# Designing a minibinder against the putative esterase HI_1161

The binder covers a patch toward the N-terminal end of HI_1161, a bacterial putative esterase. This surface offers an exposed strand edge, aromatic side chains and an acidic loop. All structures and binding outcomes described here come from prediction, and none has been measured.

Target sequence: MLWKKTFTLENLNQLCSNSAVSHLGIEISAFGEDWIEATMPVDHRTMQPFGVLHGGVSVALAETIGSLAGSLCLEEGKTVVGLDINANHLRPVRSGKVTARATPINLGRNIQVWQIDIRTEENKLCCVSRLTLSVINL

Starting binder, 63 residues: QLTDQELLKELSKELKKEGAELYVTNNEKTVYYRDKKGNRHSVEYDKDVKPAVKEMIAEVKAQ

Predicted complex (target, then binder):
């Protein structure tokens, strides 16, 4: 199992309370051995002015789940900070919710690289993102 | 007493012997895996996953 920290989905969502994460309706929704997921609604909180999911808000979702994943795979006393994120927006989304899944590309001692794929309820890829994180001591 | 992480690690180890993968989900509040035939085996949890994880460990070992 990739995760070194102890956590529950409930505790992770509590950590996100009273923040931009909860304000956007992002919820940490599932995990497995080497992946973790969050959901986000497509509604007035996350849409751009013409009624599709805002590309920048998709990136906020990707950064959220990727940074969380990066921290959870480290021992207590370590965490991560974001260095760079990129994304390609592949498909407009007008309703429902999207799911972001973070999976590791490379977990170095000092630098981590994560893949984040964002999919519609119909399981169609709408955004791909790559997140680079720096490991820090607390 | 074992932590959530220690129990999940034990379950993951048993599931790997079967070529299966562990899933924990909040929307259904379940711990589950899929067997080689694609059948889903799940145990529901309330807030604490430990009872569900222990039940699933016993189930997998009994197969």
């Amino acid at each position: 199992m990739l995760w070194k920290k102890t956590f529950t989905l409930e505790n992770l969502n509590q950590l996100c309370s009273n923040s931009a994460v909860s304000h956007l309706g992002i919820e940490i929704s599932a995990f497995g051995e080497d992946w973790i997921e969050a959901t986000m609604p497509v509604d007035h909180r996350t849409m751009q002015p013409f009624g599709v999911l805002h590309g920048g808000v998709s990136v906020a979702l990707a950064e959220t789940i990727g940074s969380l994943a990066g921290s959870l795979c480290l021992e207590e006393g370590k965490t991560v900070v974001g260095l760079d994120i990129n994304a390609n927006h592949l498909r407009p989304v007008r309703s429902g919710k999207v799911t972001a899944r973070a999976t590791p590309i490379n977990l170095g001692r000092n630098i981590q690289v994560w893949q984040i794929d964002i999919r519609t309820e119909e399981n169609k890829l709408c955004c791909v993102s790559r997140l680079t994180l720096s490991v820090i001591n607390l | 007493q074992l932590t959530d992480q220690e129990l999940l690690k034990e379950l993951s180890k048993e599931l790997k012997k079967e070529g299966a993968e562990l899933y924990v989900t909040n929307n259904e509040k379940t711990v589950y895996y899929r067997d080689k035939k694609g059948n889903r085996h799940s145990v529901e949890y309330d807030k604490d996953v430990k009872p569900a994880v222990k039940e699933m460990i016993a189930e997998v070992k009994a197969q």

At the start, the binder lays its first strand along the target's strand edge. Binder Val24 makes backbone hydrogen bonding and packing contacts with target Phe31, and binder Asn26 does the same with target Ser29 while also touching target Leu9. Between them, binder Thr25 rests on target Ala30. Target Trp35 packs against binder Tyr23 and hydrogen bonds with binder Glu21, which lies near the like-charged target Asp34.

From the binder's first helix, Leu8 leans on target Phe31, while Ser12 and Lys16 hold target Glu33 by a hydrogen bond and a salt bridge, respectively.

Each variant is made from, and compared with, the working design, meaning the best one so far. Residues belong to the binder unless marked as the target's.

## The first strand and nearby loops

The Val24Leu and Tyr45Lys variant is predicted to associate with the target less readily than the working design. Val24 sits in the strand pairing against target Phe31, and Tyr45, in a loop, grazes target Leu9. The variant cannot be placed reliably on the target, so there are no new contacts to read, and neither substitution can be singled out.

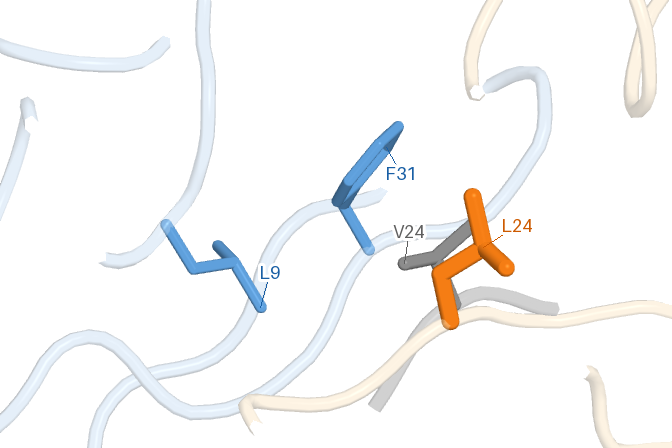
Val24Leu near target Leu9 and Phe31, with the old side chain in gray, the new one in orange and target residues in blue. Each close-up shows one of several predicted models, with close polar atoms joined by dashes; a bond that most other predictions lack is treated as absent in the text.

When Ala20Val is introduced, predicted binding is weakened. Ala20 lies in the loop before the first strand and makes no lasting contact with the target, yet with valine the binding position becomes uncertain. A branched side chain may suit this loop poorly, though the contacts cannot show that.

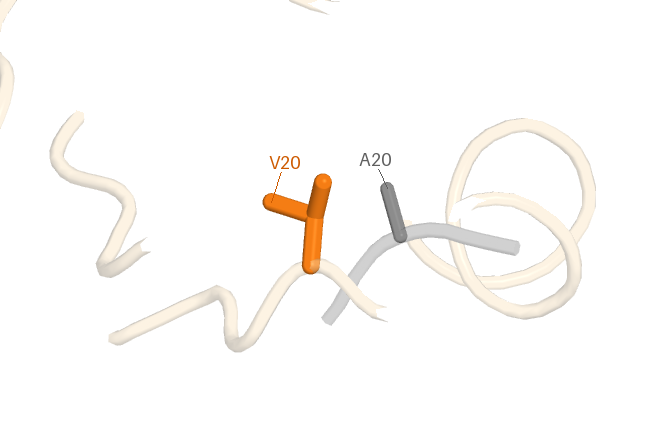
Ala20Val, with no target residue close enough to draw.

## The first helix and the aromatic surface

If the binder undergoes Gln5Met, its complex with the target is expected to form more readily. Gln5, on the first helix, only brushes target Trp3, Lys5 and Thr6, whereas methionine settles against target Met1, Trp3 and Phe7. A flexible, nonpolar side chain probably suits this hydrophobic cluster better than an amide that needs hydrogen-bond partners. Met5 joins the working design.

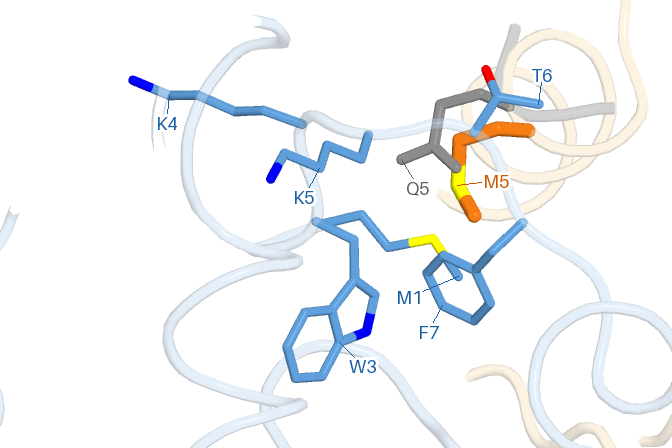
Gln5Met among target residues including Met1, Trp3 and Phe7.

When you put Lys9Ser and Glu10Ile into the binder, predicted affinity rises sharply. Both are on the first helix. Lys9 packs against target Met1, while serine hydrogen bonds to that residue's backbone. Position 10 has no persistent contact either way, and Glu21 no longer sits close to target Asp34. The new bond and reduced repulsion are plausible contributors, but the gain belongs to the pair, and both substitutions are kept.

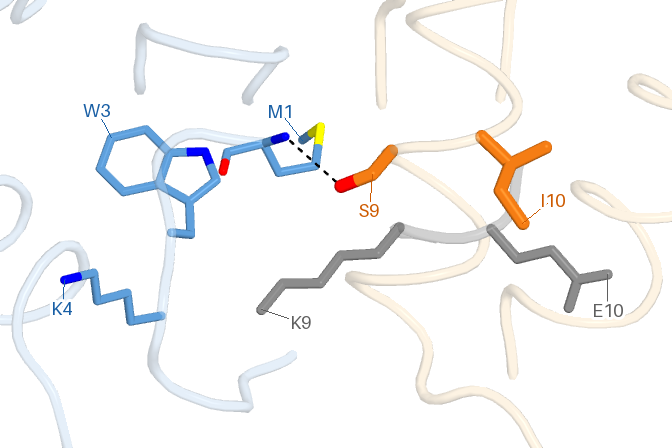
Lys9Ser and Glu10Ile with target Met1, Trp3 and Lys4.

Following Lys16Arg and Tyr23Arg, the binder is predicted to bind less tightly. Arg16 preserves the helix's salt bridge to target Glu33. On the strand, Arg23 still lies against target Trp35 and adds a salt bridge to target Glu37, but it also comes close to target Arg101. That repulsion, or the loss of aromatic packing, may outweigh the added bridge, although Arg16 could share the cost.

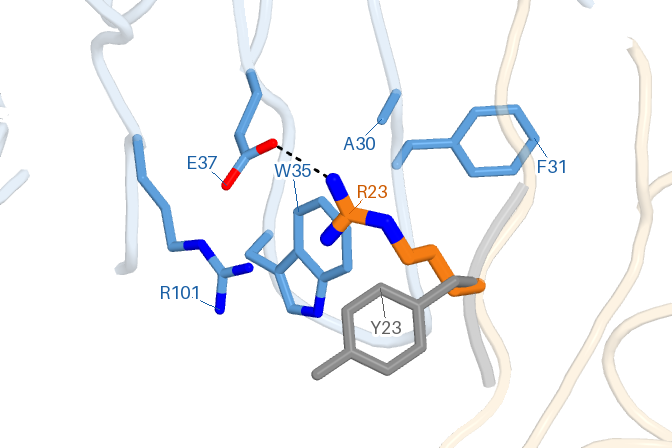
Tyr23Arg among target residues including Trp35, Glu37 and Arg101.

By the model's reckoning, the Met5Gln and Val24Ile variant is a much weaker binder than the working design. Ile24 retains valine's backbone bonding and packing with target Phe31. Met5, by now nestled against target Met1, Trp3, Phe7 and Phe31, gives way to a glutamine that only skims the area. The reversion is the likelier cause, given the earlier gain from methionine, but isoleucine is not thereby shown to be harmless.

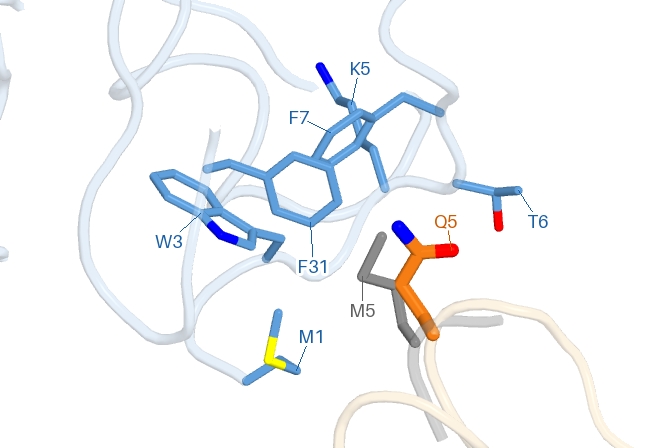
Met5Gln among target residues including Met1, Trp3, Phe7 and Phe31.

## The loop after the strand and the target's glutamates

The Glu28Pro and Arg40Lys variant associates far more readily in the prediction, and both substitutions are carried forward. Neither position 28, in the loop after the first strand, nor position 40, on the third strand, holds a steady contact before or after, so the contacts do not explain the gain. Proline might stiffen the loop in a useful shape, but its effect is not separated from that of Lys40.

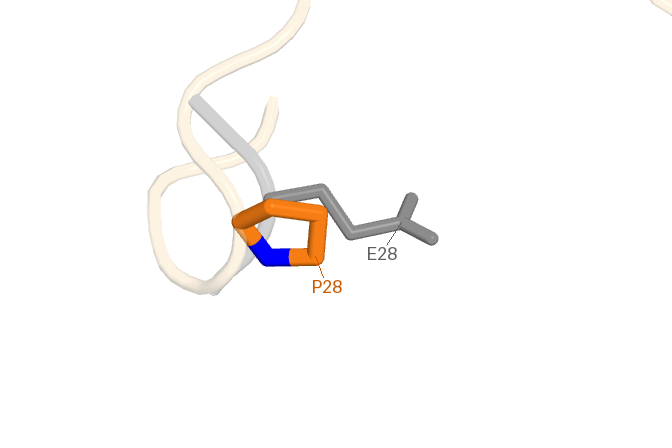
Glu28Pro, with no target residue within drawing distance.

When Asn27Lys is introduced into the working design, modelled binding is weakened. Asn27, in the same loop, lightly touches target Glu27, but lysine finds no stable partner despite its opposite charge. Lys16 gains packing on target Glu33, while Met5 loses target Trp3, Leu8 loses target Phe31 and Asn26 loses target Leu9. The loop change seems to disturb the fit well beyond its own position.

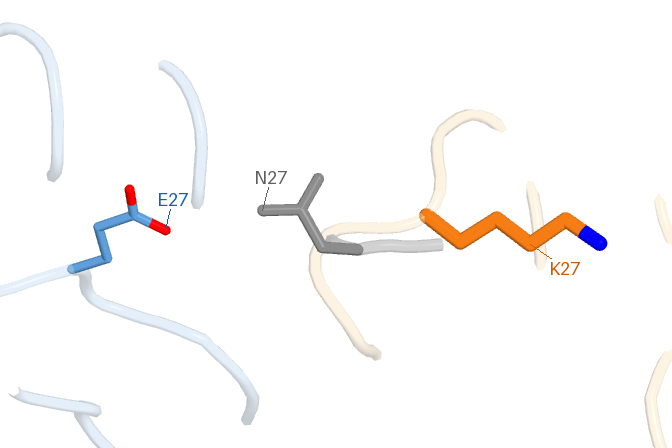
Asn27Lys beside target Glu27.

If the binder takes Ser12Ala and Asn27Lys together, the complex is expected to form far less readily. Lys27 again has no steady contact, and Leu8 and Asn26 lose the same packing. In addition, alanine lacks the hydroxyl through which Ser12 bonds to target Glu33, and hardly reaches that residue. The drop is larger than with Asn27Lys alone, suggesting that this hydrogen bond matters.

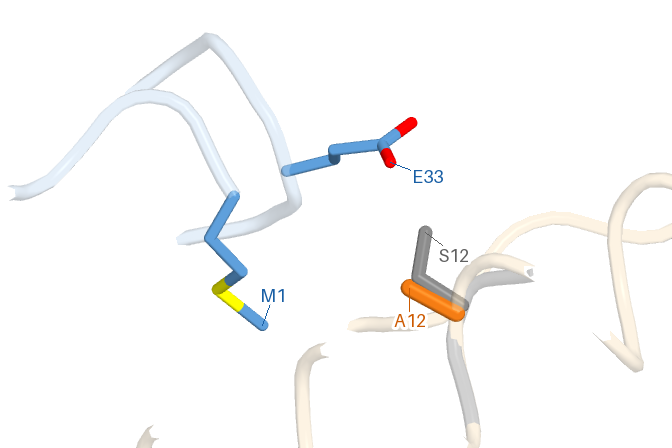
Ser12Ala with target Met1 and Glu33.

When you combine Ser12Ala with Val53Ala, predicted affinity falls steeply. Position 53, on the second helix, has no regular contact with the target as either residue. The bond to target Glu33 disappears again, along with the packing of Leu8 on target Phe31 and Asn26 on target Leu9. The shared Ser12Ala is the natural suspect, though Val53Ala might also affect the binder's fold.

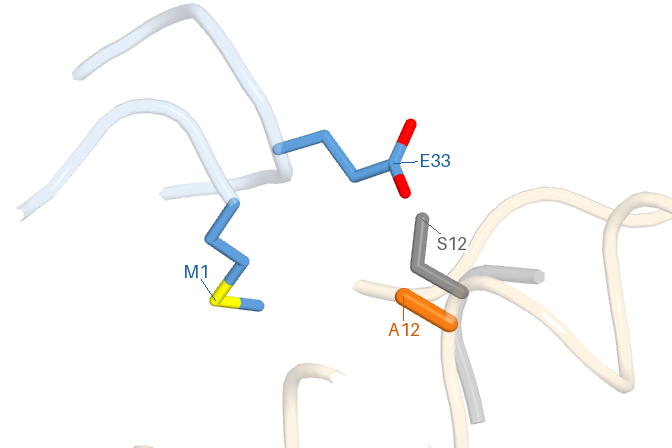
Ser12Ala in this variant, beside target Met1 and Glu33.

Following Asn27Lys and Arg34Phe, the binder is predicted to bind about as tightly as the working design, which stays unchanged. This time Lys27 turns asparagine's light touch into a salt bridge with target Glu27. Position 34, on the second strand, has no lasting contact either way. Since Asn27Lys alone is unfavorable, Phe34 appears to compensate indirectly, perhaps by removing a positive charge that influences where the lysine points.

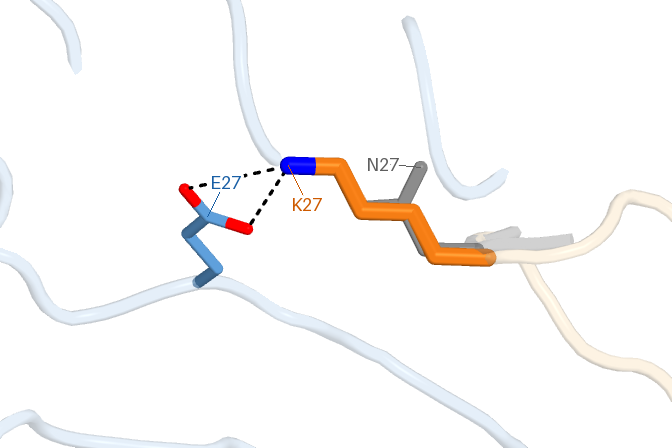
Asn27Lys in this variant, with target Glu27.

## The hydrophobic contacts and their rim

By the model's reckoning, the Tyr45Trp variant is a weaker binder. Tyrosine's glancing contact with target Leu9 goes, and Asn26 stops packing against target Ser29, although Lys29 gains a salt bridge to target Glu10. The larger ring may unsettle this end of the strand pairing by more than the salt bridge repays.

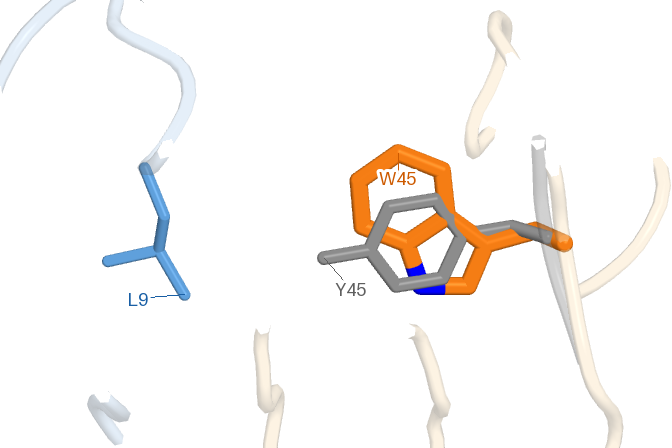
Tyr45Trp near target Leu9.

The Met5Leu and Val24Tyr variant is computed to associate much less readily. Leu5 keeps none of methionine's packing on target Trp3, Phe7 and Phe31. Tyr24 retains valine's contacts with target Phe31 and also reaches target Met1, and the binder shifts on the surface. Glu21 gains packing on target Trp35, but Leu8 leaves target Met1 and Phe31, and Ser9 loses its bond to the target backbone. Tyrosine may crowd out the helix, branched leucine may fit poorly, or both.

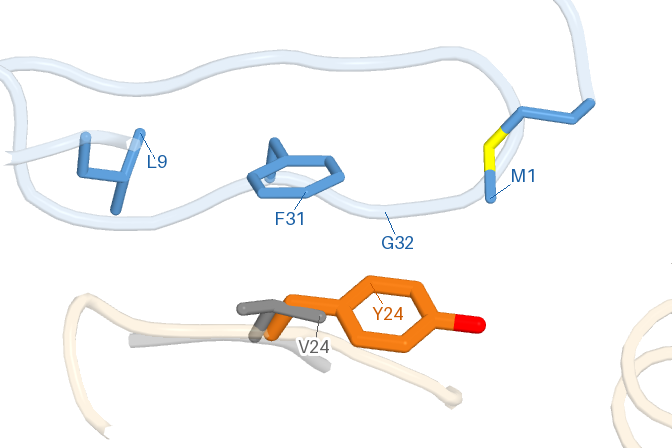
Val24Tyr with target Met1, Leu9, Phe31 and Gly32.

When Tyr32Phe is introduced, predicted binding is left essentially unchanged. Neither ring at this second-strand position engages the target steadily, so the hydroxyl seems dispensable for binding. The working design keeps its tyrosine.

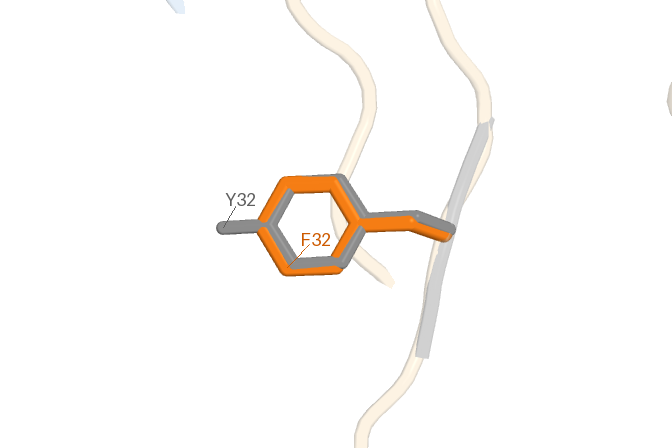
Tyr32Phe, with no target residue near enough to show.

If the binder undergoes Leu22Met and Thr25Asn, the modelled complex forms less readily. Locally, little changes: Met22, just before the first strand, packs against target Met1 as leucine does, and Asn25, like threonine, only skims target Leu9, Ser29 and Ala30. The losses appear on the helix, where Met5 parts from target Trp3 and Phe31 and Ser9 no longer bonds to target Met1. Either substitution could be altering how the helix sits.

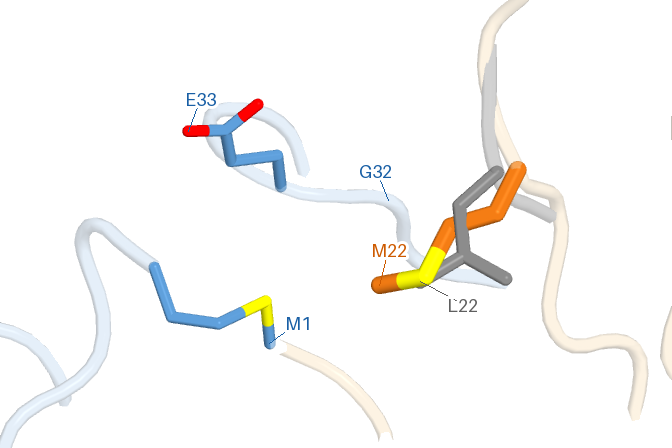
Leu22Met with target Met1, Gly32 and Glu33.

When you put Leu8Lys into the binder, predicted affinity drops sharply. Leu8 reaches from the first helix to target Met1 and Phe31, and with lysine no dependable bound arrangement emerges. This single substitution isolates the position, and the likely reason is the cost of placing a charge between nonpolar side chains.

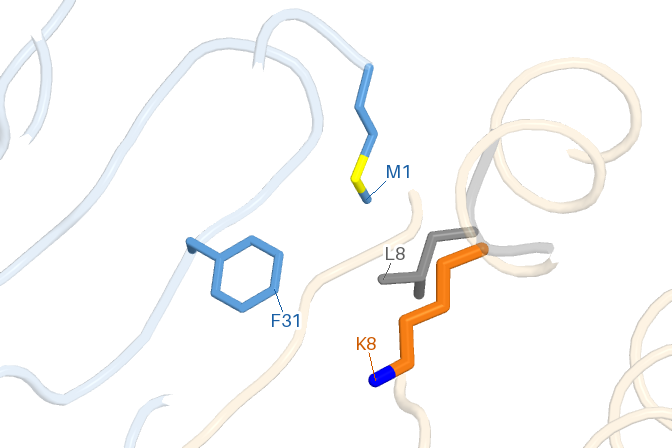
Leu8Lys beside target Met1 and Phe31.

Following Ser9Leu and Leu22Val, the binder is expected to bind far less tightly. Leu9 cannot make serine's side-chain hydrogen bond and scarcely meets target Met1. The shorter Val22 gives up packing on that same residue and makes a backbone hydrogen bond with target Glu33, against which Glu21 now packs. Both substitutions loosen the hold on the target's N-terminus, and the new contacts apparently do not make up for it.

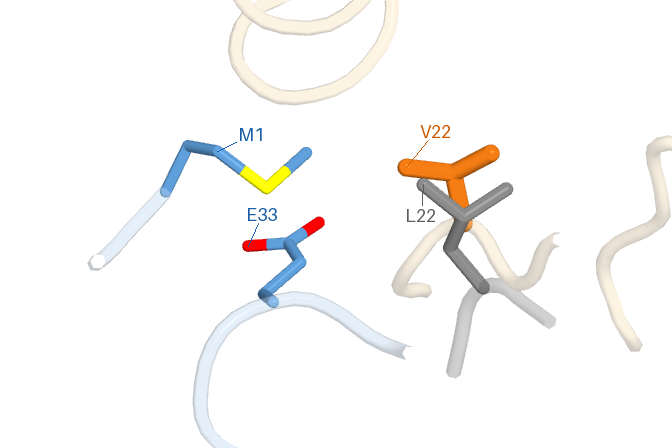
Leu22Val with target Met1 and Glu33.

By the model's reckoning, the Leu22Met and Val24Tyr variant is a far weaker binder. Here Met22 leaves target Met1 and merely brushes target Gly32, Glu33 and Trp35. Tyr24 maintains the contacts with target Phe31, and Glu21 gains packing on target Trp35, but Met5 comes away from target Trp3, Phe7 and Phe31. Both Tyr24 variants lose helix packing, which fits the idea of an oversized ring, although each carries a second substitution.

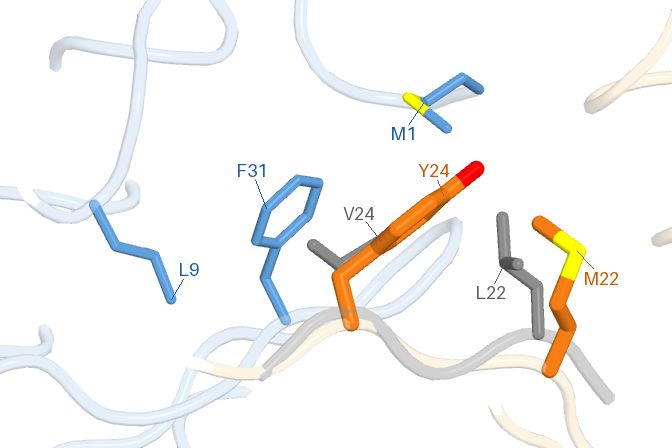
Val24Tyr and Leu22Met with target Met1, Leu9 and Phe31.

The Tyr45Ile variant is predicted to associate far less readily than the working design. The loop's faint contact with target Leu9 vanishes, and Leu22 loses its packing on target Met1. These changes seem small for so large a drop. As tryptophan also costs here, Tyr45 may help maintain the binder's own shape.

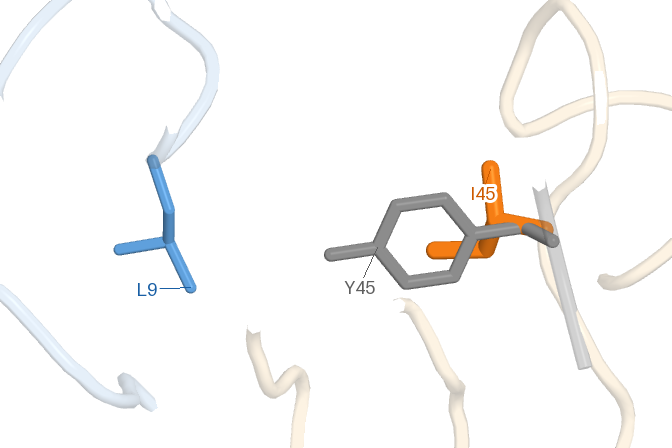
Tyr45Ile near target Leu9.

## The whole interface

The best design overall carries Gln5Met, Lys9Ser, Glu10Ile, Glu28Pro and Arg40Lys. It is predicted to bind far better than the starting binder, and its interface is modelled with confidence.

Final sequence: QLTDMELLSILSKELKKEGAELYVTNNPKTVYYRDKKGNKHSVEYDKDVKPAVKEMIAEVKAQ

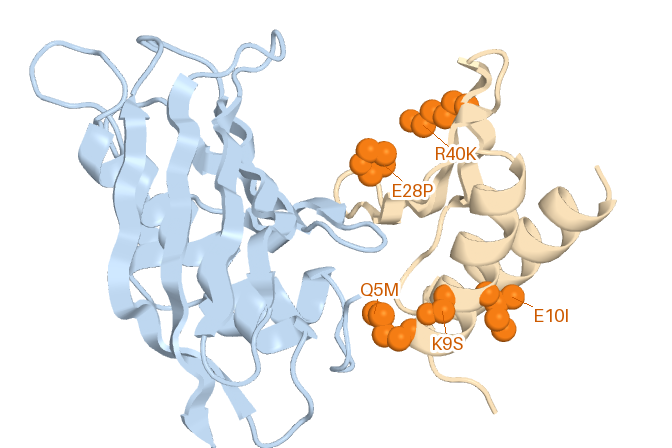
The whole final complex, with the target in pale blue, the binder in pale orange and side chains that differ from the start as orange spheres.

The predictions favor a binder that pairs with the target's strand edge while covering the neighboring hydrophobic cluster with a helix. Val24 and Asn26 supply the backbone pairing to target Phe31 and Ser29. Nonpolar side chains cover the cluster: a flexible methionine at position 5 for target Trp3, Phe7 and Phe31, leucine at 8 for target Met1 and Phe31, and leucine at 22 for target Met1.

Around that center, the favored design uses small hydroxyl-bearing side chains, Ser9 for the backbone of target Met1 and Ser12 for target Glu33, which also pairs with the positive Lys16. Target Trp35 receives aromatic packing from Tyr23 and a hydrogen-bond partner in Glu21. Ile10, Pro28 and Lys40 are worth retaining because they arrive in favorable pairs, though their individual roles are unresolved.

The predictions argue against a charge at position 8, glutamine at 5 and removal of the hydroxyl at 12. On the less direct evidence of paired substitutions, they also discourage enlarging Val24, replacing Ser9 or Leu22, and putting arginine at 23 near target Arg101. They favor keeping Ala20, Asn27 and Tyr45, even though these touch the target little or not at all. No variant that adds a salt bridge improves predicted binding, so preserving the hydrophobic packing and the hydrogen bonds around it comes first.